The binder covers an exposed strand of a Streptomyces PAS domain-containing protein, together with the adjoining loops and a neighbouring helix. This surface offers backbone groups for strand pairing, small hydrophobic patches and several charged side chains. All structures and binding effects described here are computed rather than measured, and may be mistaken.

Target sequence: MTADIDVTAFFDATPSPYLVLDADLVIRYVNAAYLTATGRTRKDLVGRHFFDALPQNPGALDDAQRSPKASLLRVLDTGEADTLVLQRYDISAPDQPGAFEERWWSNIHTPLPGPDGAVQWIVQRAEDVTAFVQARRARELASELTEREEGMASELYVRAREVYRLNEELRQAHARERRSPSPCRQPCSPRLTWTGTATPSPCATCRRPHH

Starting sequence of the 75-residue minibinder: MIRLKEPRPYQVPGSDVEVQVYIDPFGDLVAKLPDGRTFTFANENGGRPFTEAEIREHLRENAAAIEASYRLYPR

Folding the sequences together gives this model.
């Protein structure tokens, strides 16, 4: 036999962010974790349409309200829960409405039917997964840089072998000329750099590896 | 580049659960469980259609959650 649980106290004590919408998508309840996750007060949210209370970043490349709206409408139409696995929805502070911060969310939308069997409430469990997304992106970028560095090393090796081959051809040509001495005229000394740093532009008039 | 106008069956990796996968009118990937619940993957690639590899990766990455949702929390 368990003791009776105060449902309101339980809702506010749970560490997961929860919000409850009516069938018109008006926010009717929020828990403390949701206020923390969004930086909002209960007054900022309750009684307002969800997309008015949490407006999208106008600077977003895509319509950030598209997927959450589609998910909520699907739940209203089917009476079945939808998990919107990963969706970008940037959040601004209420006192700085133009200062949006990148946020990524995993949301579960669960319908609660009313007496007539139609959806009366939608419970949203919101999880801020921004740190997970940013960590994954940082790992992917590091992997791309490693692959690019390996490609550059291979390209430098090929170029070094070609320079070596051309120098051997030139050395052999000079050996054949040893029996007919002639003064060497130097129009311009070529410069070759093999460091991993950016190289200066080669001299356009000094492209003479032949001696 | 896959556009799924009609649902197609996919096995959840490591599970005998089969989901019906389709692309909704807004370009999002939807995996529908046999009991009607859905998992939705937002298209964050500027509207580019999902590839087969991306579909299978989403199912693989979320296989435990899909299986747990279906088996442990029935309707």
């Amino acid at each position: 036999m368990t003791a009776d649980i105060d449902v309101t106290a339980f809702f506010d004590a749970t560490p997961s962010p929860y919000l409850v919408l009516d069938a018109d998508l008006v926010i009717r309840y929020v828990n403390a974790a949701y206020l923390t996750a969004t930086g909002r007060t209960r007054k900022d949210l309750v009684g307002r349409h969800f997309f008015d209370a949490l407006p999208q970043n106008p600077g977003a490349l895509d319509d950030a309200q598209r997927s959450p709206k589609a998910s909520l409408l699907r739940v209203l139409d089917t009476g079945e829960a939808d998990t919107l696995v990963l969706q970008r929805y940037d959040i601004s502070a209420p006192d700085q409405p133009g200062a949006f911060e990148e946020r990524w969310w995993s949301n579960i939308h669960t319908p609660l039917p009313g007496p007539d069997g139609a959806v009366q409430w939608i419970v949203q469990r919101a999880e801020d997964v921004t740190a997970f997304v940013q960590a994954r992106r940082a790992r992917e970028l590091a992997s791309e840089l490693t692959e690019r560095e390996e490609g550059m090393a291979s390209e430098l090796y090929v170029r070094a072998r070609e320079v070596y081959r051309l120098n051997e051809e030139l050395r052999q040509a000079h050996a054949r000329e040893r029996r007919s001495p002639s003064p060497c005229r130097q129009p311009c000394s070529p410069r070759l750099t093999w460091t991993g740093t950016a190289t200066p532009s080669p001299c356009a008039t000094c492209r003479r590896p032949h001696h | 580049m896959i556009r799924l106008k009609e649902p197609r069956p996919y096995q959840v990796p490591g599970s005998d659960v089969e989901v019906q996968v389709y692309i909704d009118p807004f370009g999002d990937l939807v995996a529908k469980l046999p009991d009607g619940r859905t998992f939705t993957f937002a298209n964050e690639n500027g509207g580019r259609p999902f590839t087969e590899a991306e579909i299978r990766e989403h199912l693989r990455e979320n296989a435990a959650a899909i299986e747990a949702s279906y088996r442990l929390y029935p309707r």

In the starting design, binder Thr38 and Thr40, on the fourth strand, pair with the backbone of target Ala81, Thr83 and Val85. Binder Asp24, Asp28 and Glu61 form salt bridges with target Arg74, Arg66 and Arg136, respectively. Every change is made in the binder, and each candidate is built from, and compared with, the best design so far.

## Candidate 1

With Asp35→Asn and Glu44→Phe, predicted affinity worsens sharply. Beforehand, loop residue Asp35 grazes target Glu80, while Glu44 rests against target Trp104, near the target's similarly charged Asp62. The candidate cannot be placed reliably, and these old contacts do not explain why.

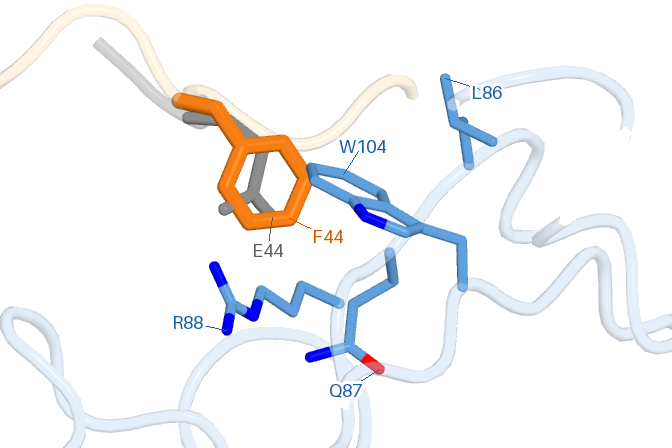
Glu44→Phe near target Leu86 and Trp104, with the old side chain gray, the new one orange and target residues blue. Here and below, any dashes link polar atoms that lie close in one sampled model; the text counts only contacts that most of the models share.

## Candidate 2

The net result of Ala42→Arg and Glu44→Gln is much poorer predicted binding. Loop residue Ala42 lightly touches target Ser67, Leu84 and Leu86. No dependable complex emerges; a long, charged arginine may fit badly here, although glutamine beside target Trp104 could also contribute.

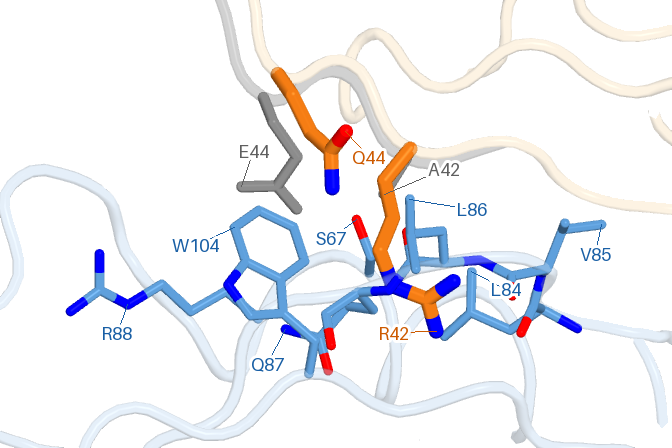
Ala42→Arg and Glu44→Gln near target Ser67, Leu84, Leu86 and Trp104.

## Candidate 3

Modelled binding after Gly36→Lys and Thr40→Asn is far weaker. Gly36 only skims target Glu80, but Thr40 hydrogen-bonds to target Arg74 and Asp82 and leans on Leu84. The new arrangement is uncertain. Losing threonine's hydroxyl and strand-favoring branched shape is a plausible cause, though the lysine cannot be excluded.

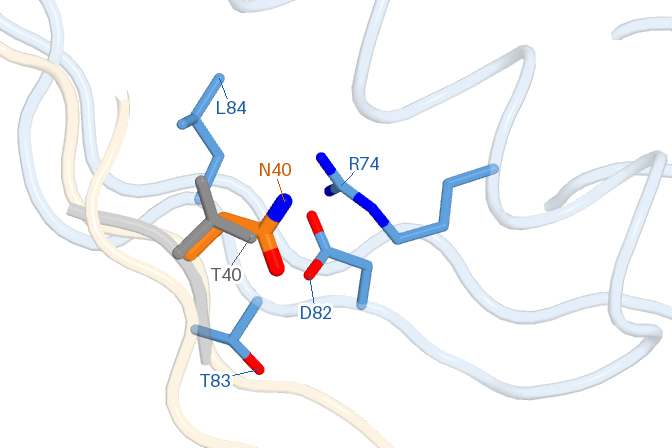
Thr40→Asn near target Arg74, Asp82 and Leu84.

## Candidate 4

Should Phe26→Tyr, Asp35→Glu, Phe39→Val and Glu44→Phe be adopted, the target is expected to be held more tightly. The binder shifts, and Phe44 lies against target Leu86 as well as Trp104, replacing an acid that sat near target Asp62. Tyr26 preserves the contacts with target Arg66 and Ala70, Glu35 remains peripheral, and Val39 loosens the packing against target Thr83 and Val85. An aromatic ring at 44 plausibly suits its hydrophobic neighbours, but it also appears in candidate 1 and cannot take sole credit. All four changes are carried forward.

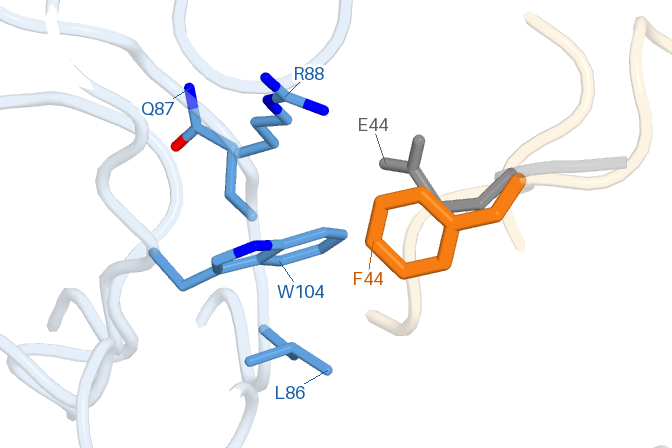
Glu44→Phe near target Leu86, Gln87 and Trp104.

## Candidate 5

With Thr38→Tyr and Val39→Tyr, computed affinity falls steeply. Besides pairing with the target strand, Thr38 hydrogen-bonds to target Asp82. Two bulky rings may disturb this close fit, although the model settles on no clear placement.

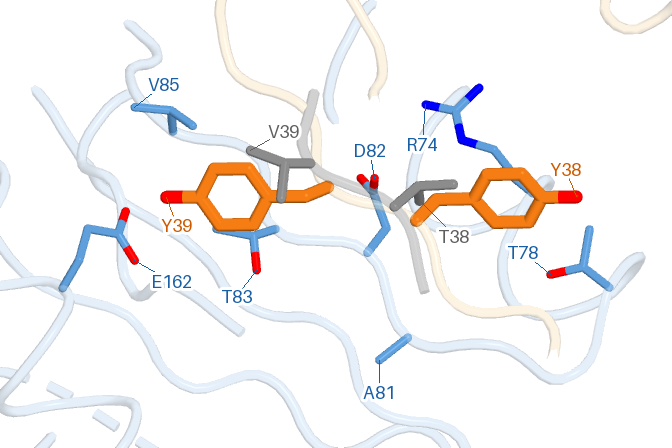
Thr38→Tyr and Val39→Tyr near target Ala81, Asp82 and Val85.

## Candidate 6

Thr38→His and Ala42→Leu amount to much poorer predicted binding. Both enlarge small side chains, one beside target Asp82 and the other near target Leu84 and Leu86. The new contacts are unresolved, but crowding or loss of the threonine hydroxyl could be responsible.

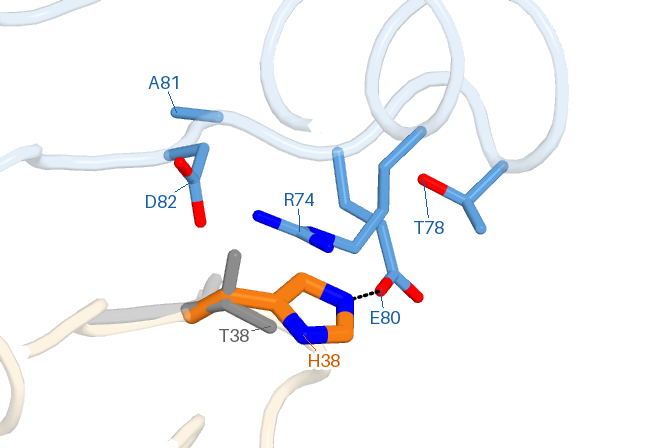
Thr38→His near target Arg74, Ala81 and Asp82.

## Candidate 7

Binding after Asp24→Asn, Tyr26→Asp, Val39→Tyr and Asn43→Gly is predicted to be far weaker. The changes remove the charge paired with target Arg74 and the ring covering target Arg66 and Ala70. Glycine may also loosen a loop whose backbone hydrogen-bonds to that same Arg66. No trustworthy structure results, and these effects cannot be separated.

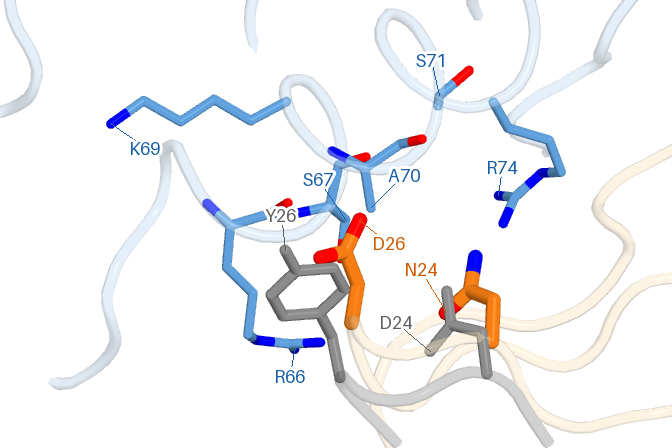
Tyr26→Asp and Asp24→Asn near target Arg66, Ala70 and Arg74.

## Candidate 8

If Val39→Leu and Thr40→Glu are adopted, the modelled hold on the target becomes much weaker. Val39 makes little contact, whereas Thr40 hydrogen-bonds to target Arg74 and Asp82. Glutamate could be too long here, or repelled by the aspartate, though the binder's position is left in doubt.

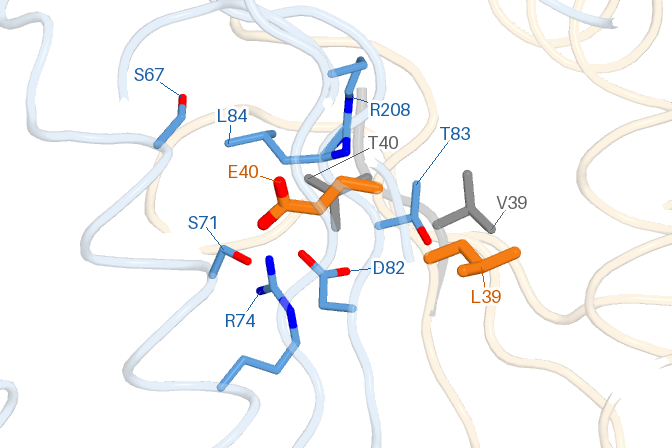
Thr40→Glu and Val39→Leu near target Arg74, Asp82 and Thr83.

## Candidate 9

The binder bearing Tyr26→Phe, Val39→Phe, Phe44→Leu and Ala65→Glu is predicted to engage the target far less tightly than the best design so far. The first two changes restore starting residues, and helical Ala65 has no steady target contact. Leucine may substitute poorly for the ring against target Leu86 and Trp104, but no reliable complex confirms this.

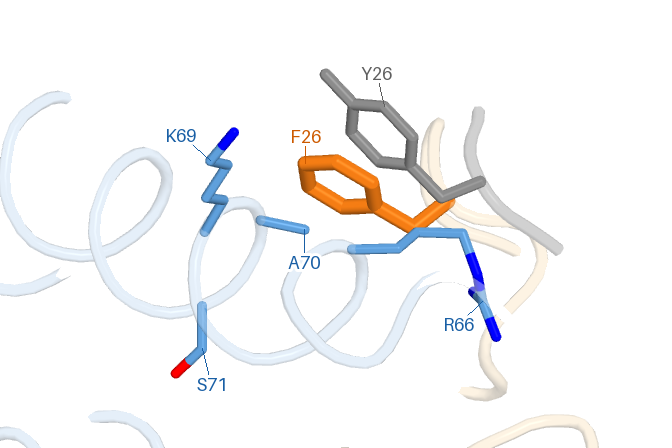
Tyr26→Phe near target Arg66 and Ala70.

## Candidate 10

With Ala64→Phe, predicted affinity worsens. This helix position makes no lasting target contact with either side chain. The binder shifts, which suggests an indirect effect of the added bulk.

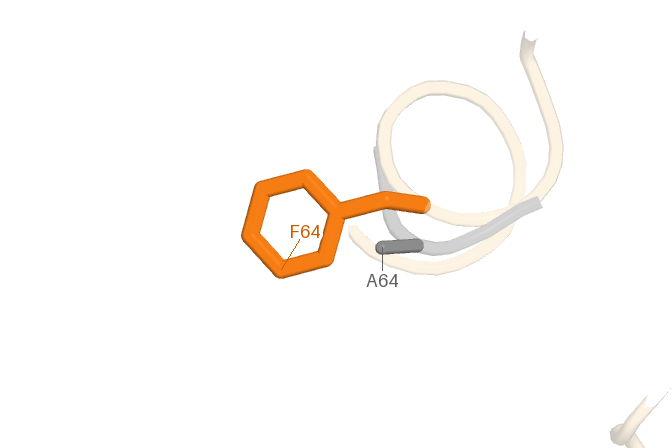
Ala64→Phe, with no target residue close enough to be drawn.

## Candidate 11

The net result of Glu35→Trp, Asn62→Asp, Ala64→Val and Leu72→Phe is much poorer computed binding. Glu35 brushes target Glu80 and Asn62 brushes target Val85, while helical Ala64 and Leu72 have no consistent partner. The candidate finds no well-defined position, a loss these sparse contacts leave unexplained.

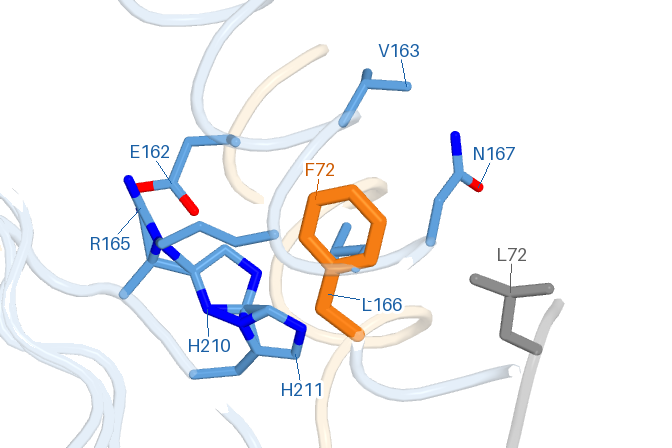
Leu72→Phe near target Glu162, Val163 and Leu166.

## Candidate 12

Predicted binding after Val30→Asp is far weaker. Val30, on the third strand, only just reaches target Arg74. An acid might seem a natural partner for arginine, yet no convincing complex forms. Aspartate favors strands less than valine does, and it may also be repelled by nearby target Asp82.

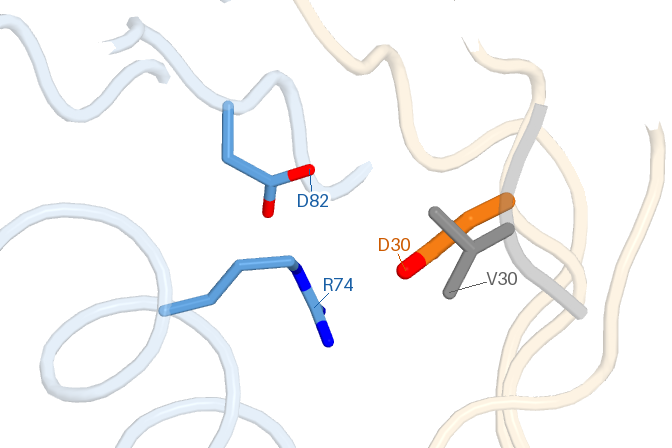
Val30→Asp near target Arg74 and Asp82.

## Candidate 13

Should Val39→Phe be adopted, the target is expected to be held more tightly. Valine makes only glancing contacts, whereas the restored phenylalanine packs against target Thr83 and Val85. The binder shifts and its Thr38 loses a hydrogen bond to the backbone of target Ala81, but the ring's broader coverage apparently outweighs this. The change is carried forward.

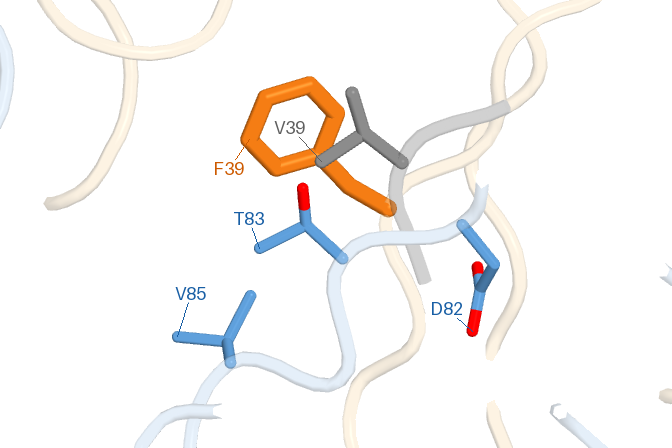
Val39→Phe near target Asp82, Thr83 and Val85.

## Candidate 14

The binder bearing Pro25→Asp and Glu35→Asn is modelled as engaging the target more tightly than the best design so far. The contacts do not explain this: loop position 25 still has no steady partner, and position 35 still grazes target Glu80. Removing a negative charge near that glutamate may help, as may the altered loop at 25. Both changes are kept.

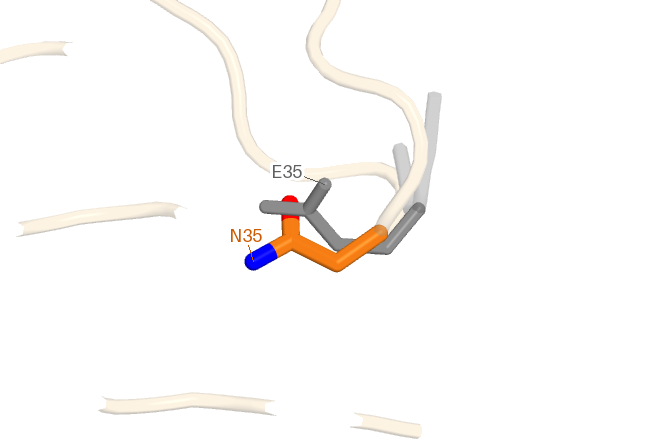
Glu35→Asn, with no target residue close enough to be drawn.

## Candidate 15

With Arg37→Tyr, computed affinity declines. On the fourth strand, arginine lightly touches target Glu80 and Ala81, while tyrosine settles against the alanine. The added packing may not compensate for losing a positive charge near the glutamate.

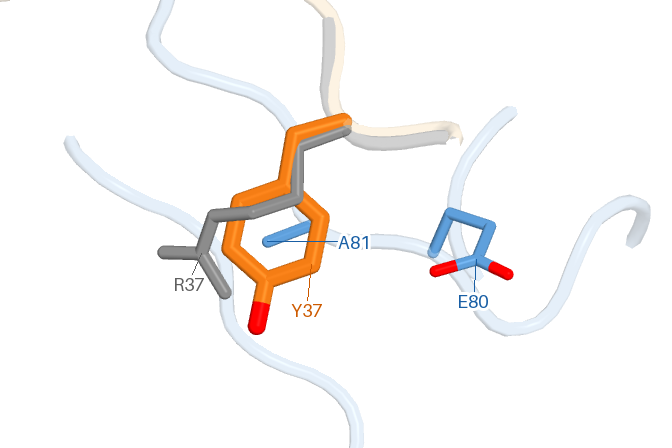
Arg37→Tyr near target Glu80 and Ala81.

## Candidate 16

On balance, Gly36→Ala leaves predicted binding essentially unaffected. The added methyl group turns a faint contact with target Glu80 into packing, apparently with little benefit, and glycine is retained.

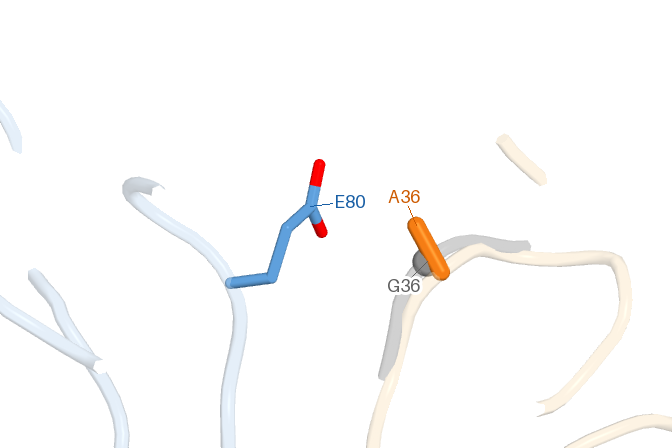
Gly36→Ala near target Glu80.

## Candidate 17

Binding after Tyr26→Arg and Asn43→Asp is expected to be far weaker. Both original loop residues make backbone hydrogen bonds with target Arg66, and the tyrosine ring covers that residue and target Ala70. The new geometry is uncertain; arginine beside arginine may be repulsive, but the aspartate could also matter.

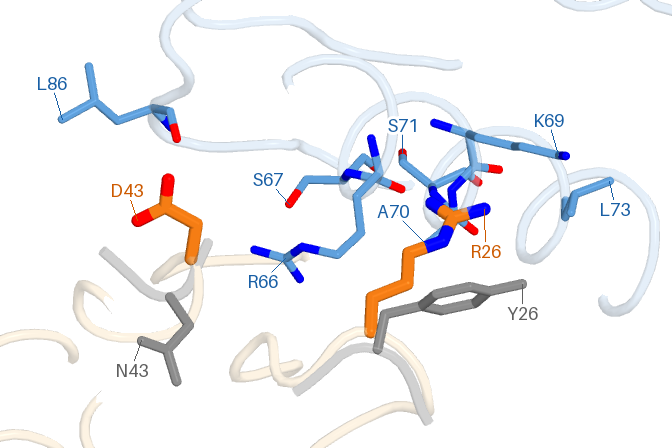
Tyr26→Arg and Asn43→Asp near target Arg66, Ala70 and Leu86.

## The resulting design

Candidate 14 is the best overall, with predicted binding far better than that of the start. It differs from the starting design by Pro25→Asp, Phe26→Tyr, Asp35→Asn and Glu44→Phe.

Final sequence: MIRLKEPRPYQVPGSDVEVQVYIDDYGDLVAKLPNGRTFTFANFNGGRPFTEAEIREHLRENAAAIEASYRLYPR

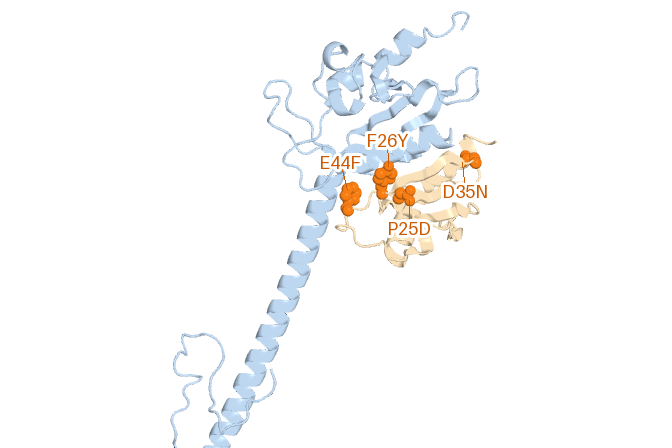
The final complex, with the target pale blue, the binder pale orange and side chains that differ from the start as orange spheres.

The predictions favor a binder strand paired with the target's, with threonines at 38 and 40 hydrogen-bonding to target Asp82. Around this core they favor aromatic side chains: Tyr26 over target Arg66 and Ala70, Phe39 and Phe41 against target Val85, and Phe44 against target Leu86, Gln87 and Trp104. Of these, only Phe39 is supported by a change made alone. Binder acids at 24, 28 and 61 complete the modelled interface by pairing with target Arg74, Arg66 and Arg136.

Single changes argue against aspartate at binder position 30, tyrosine at 37 and phenylalanine at 64. Less conclusively, because the changes come in combination, the predictions also favor keeping both threonines, a small residue at 42 and an uncharged ring at 26.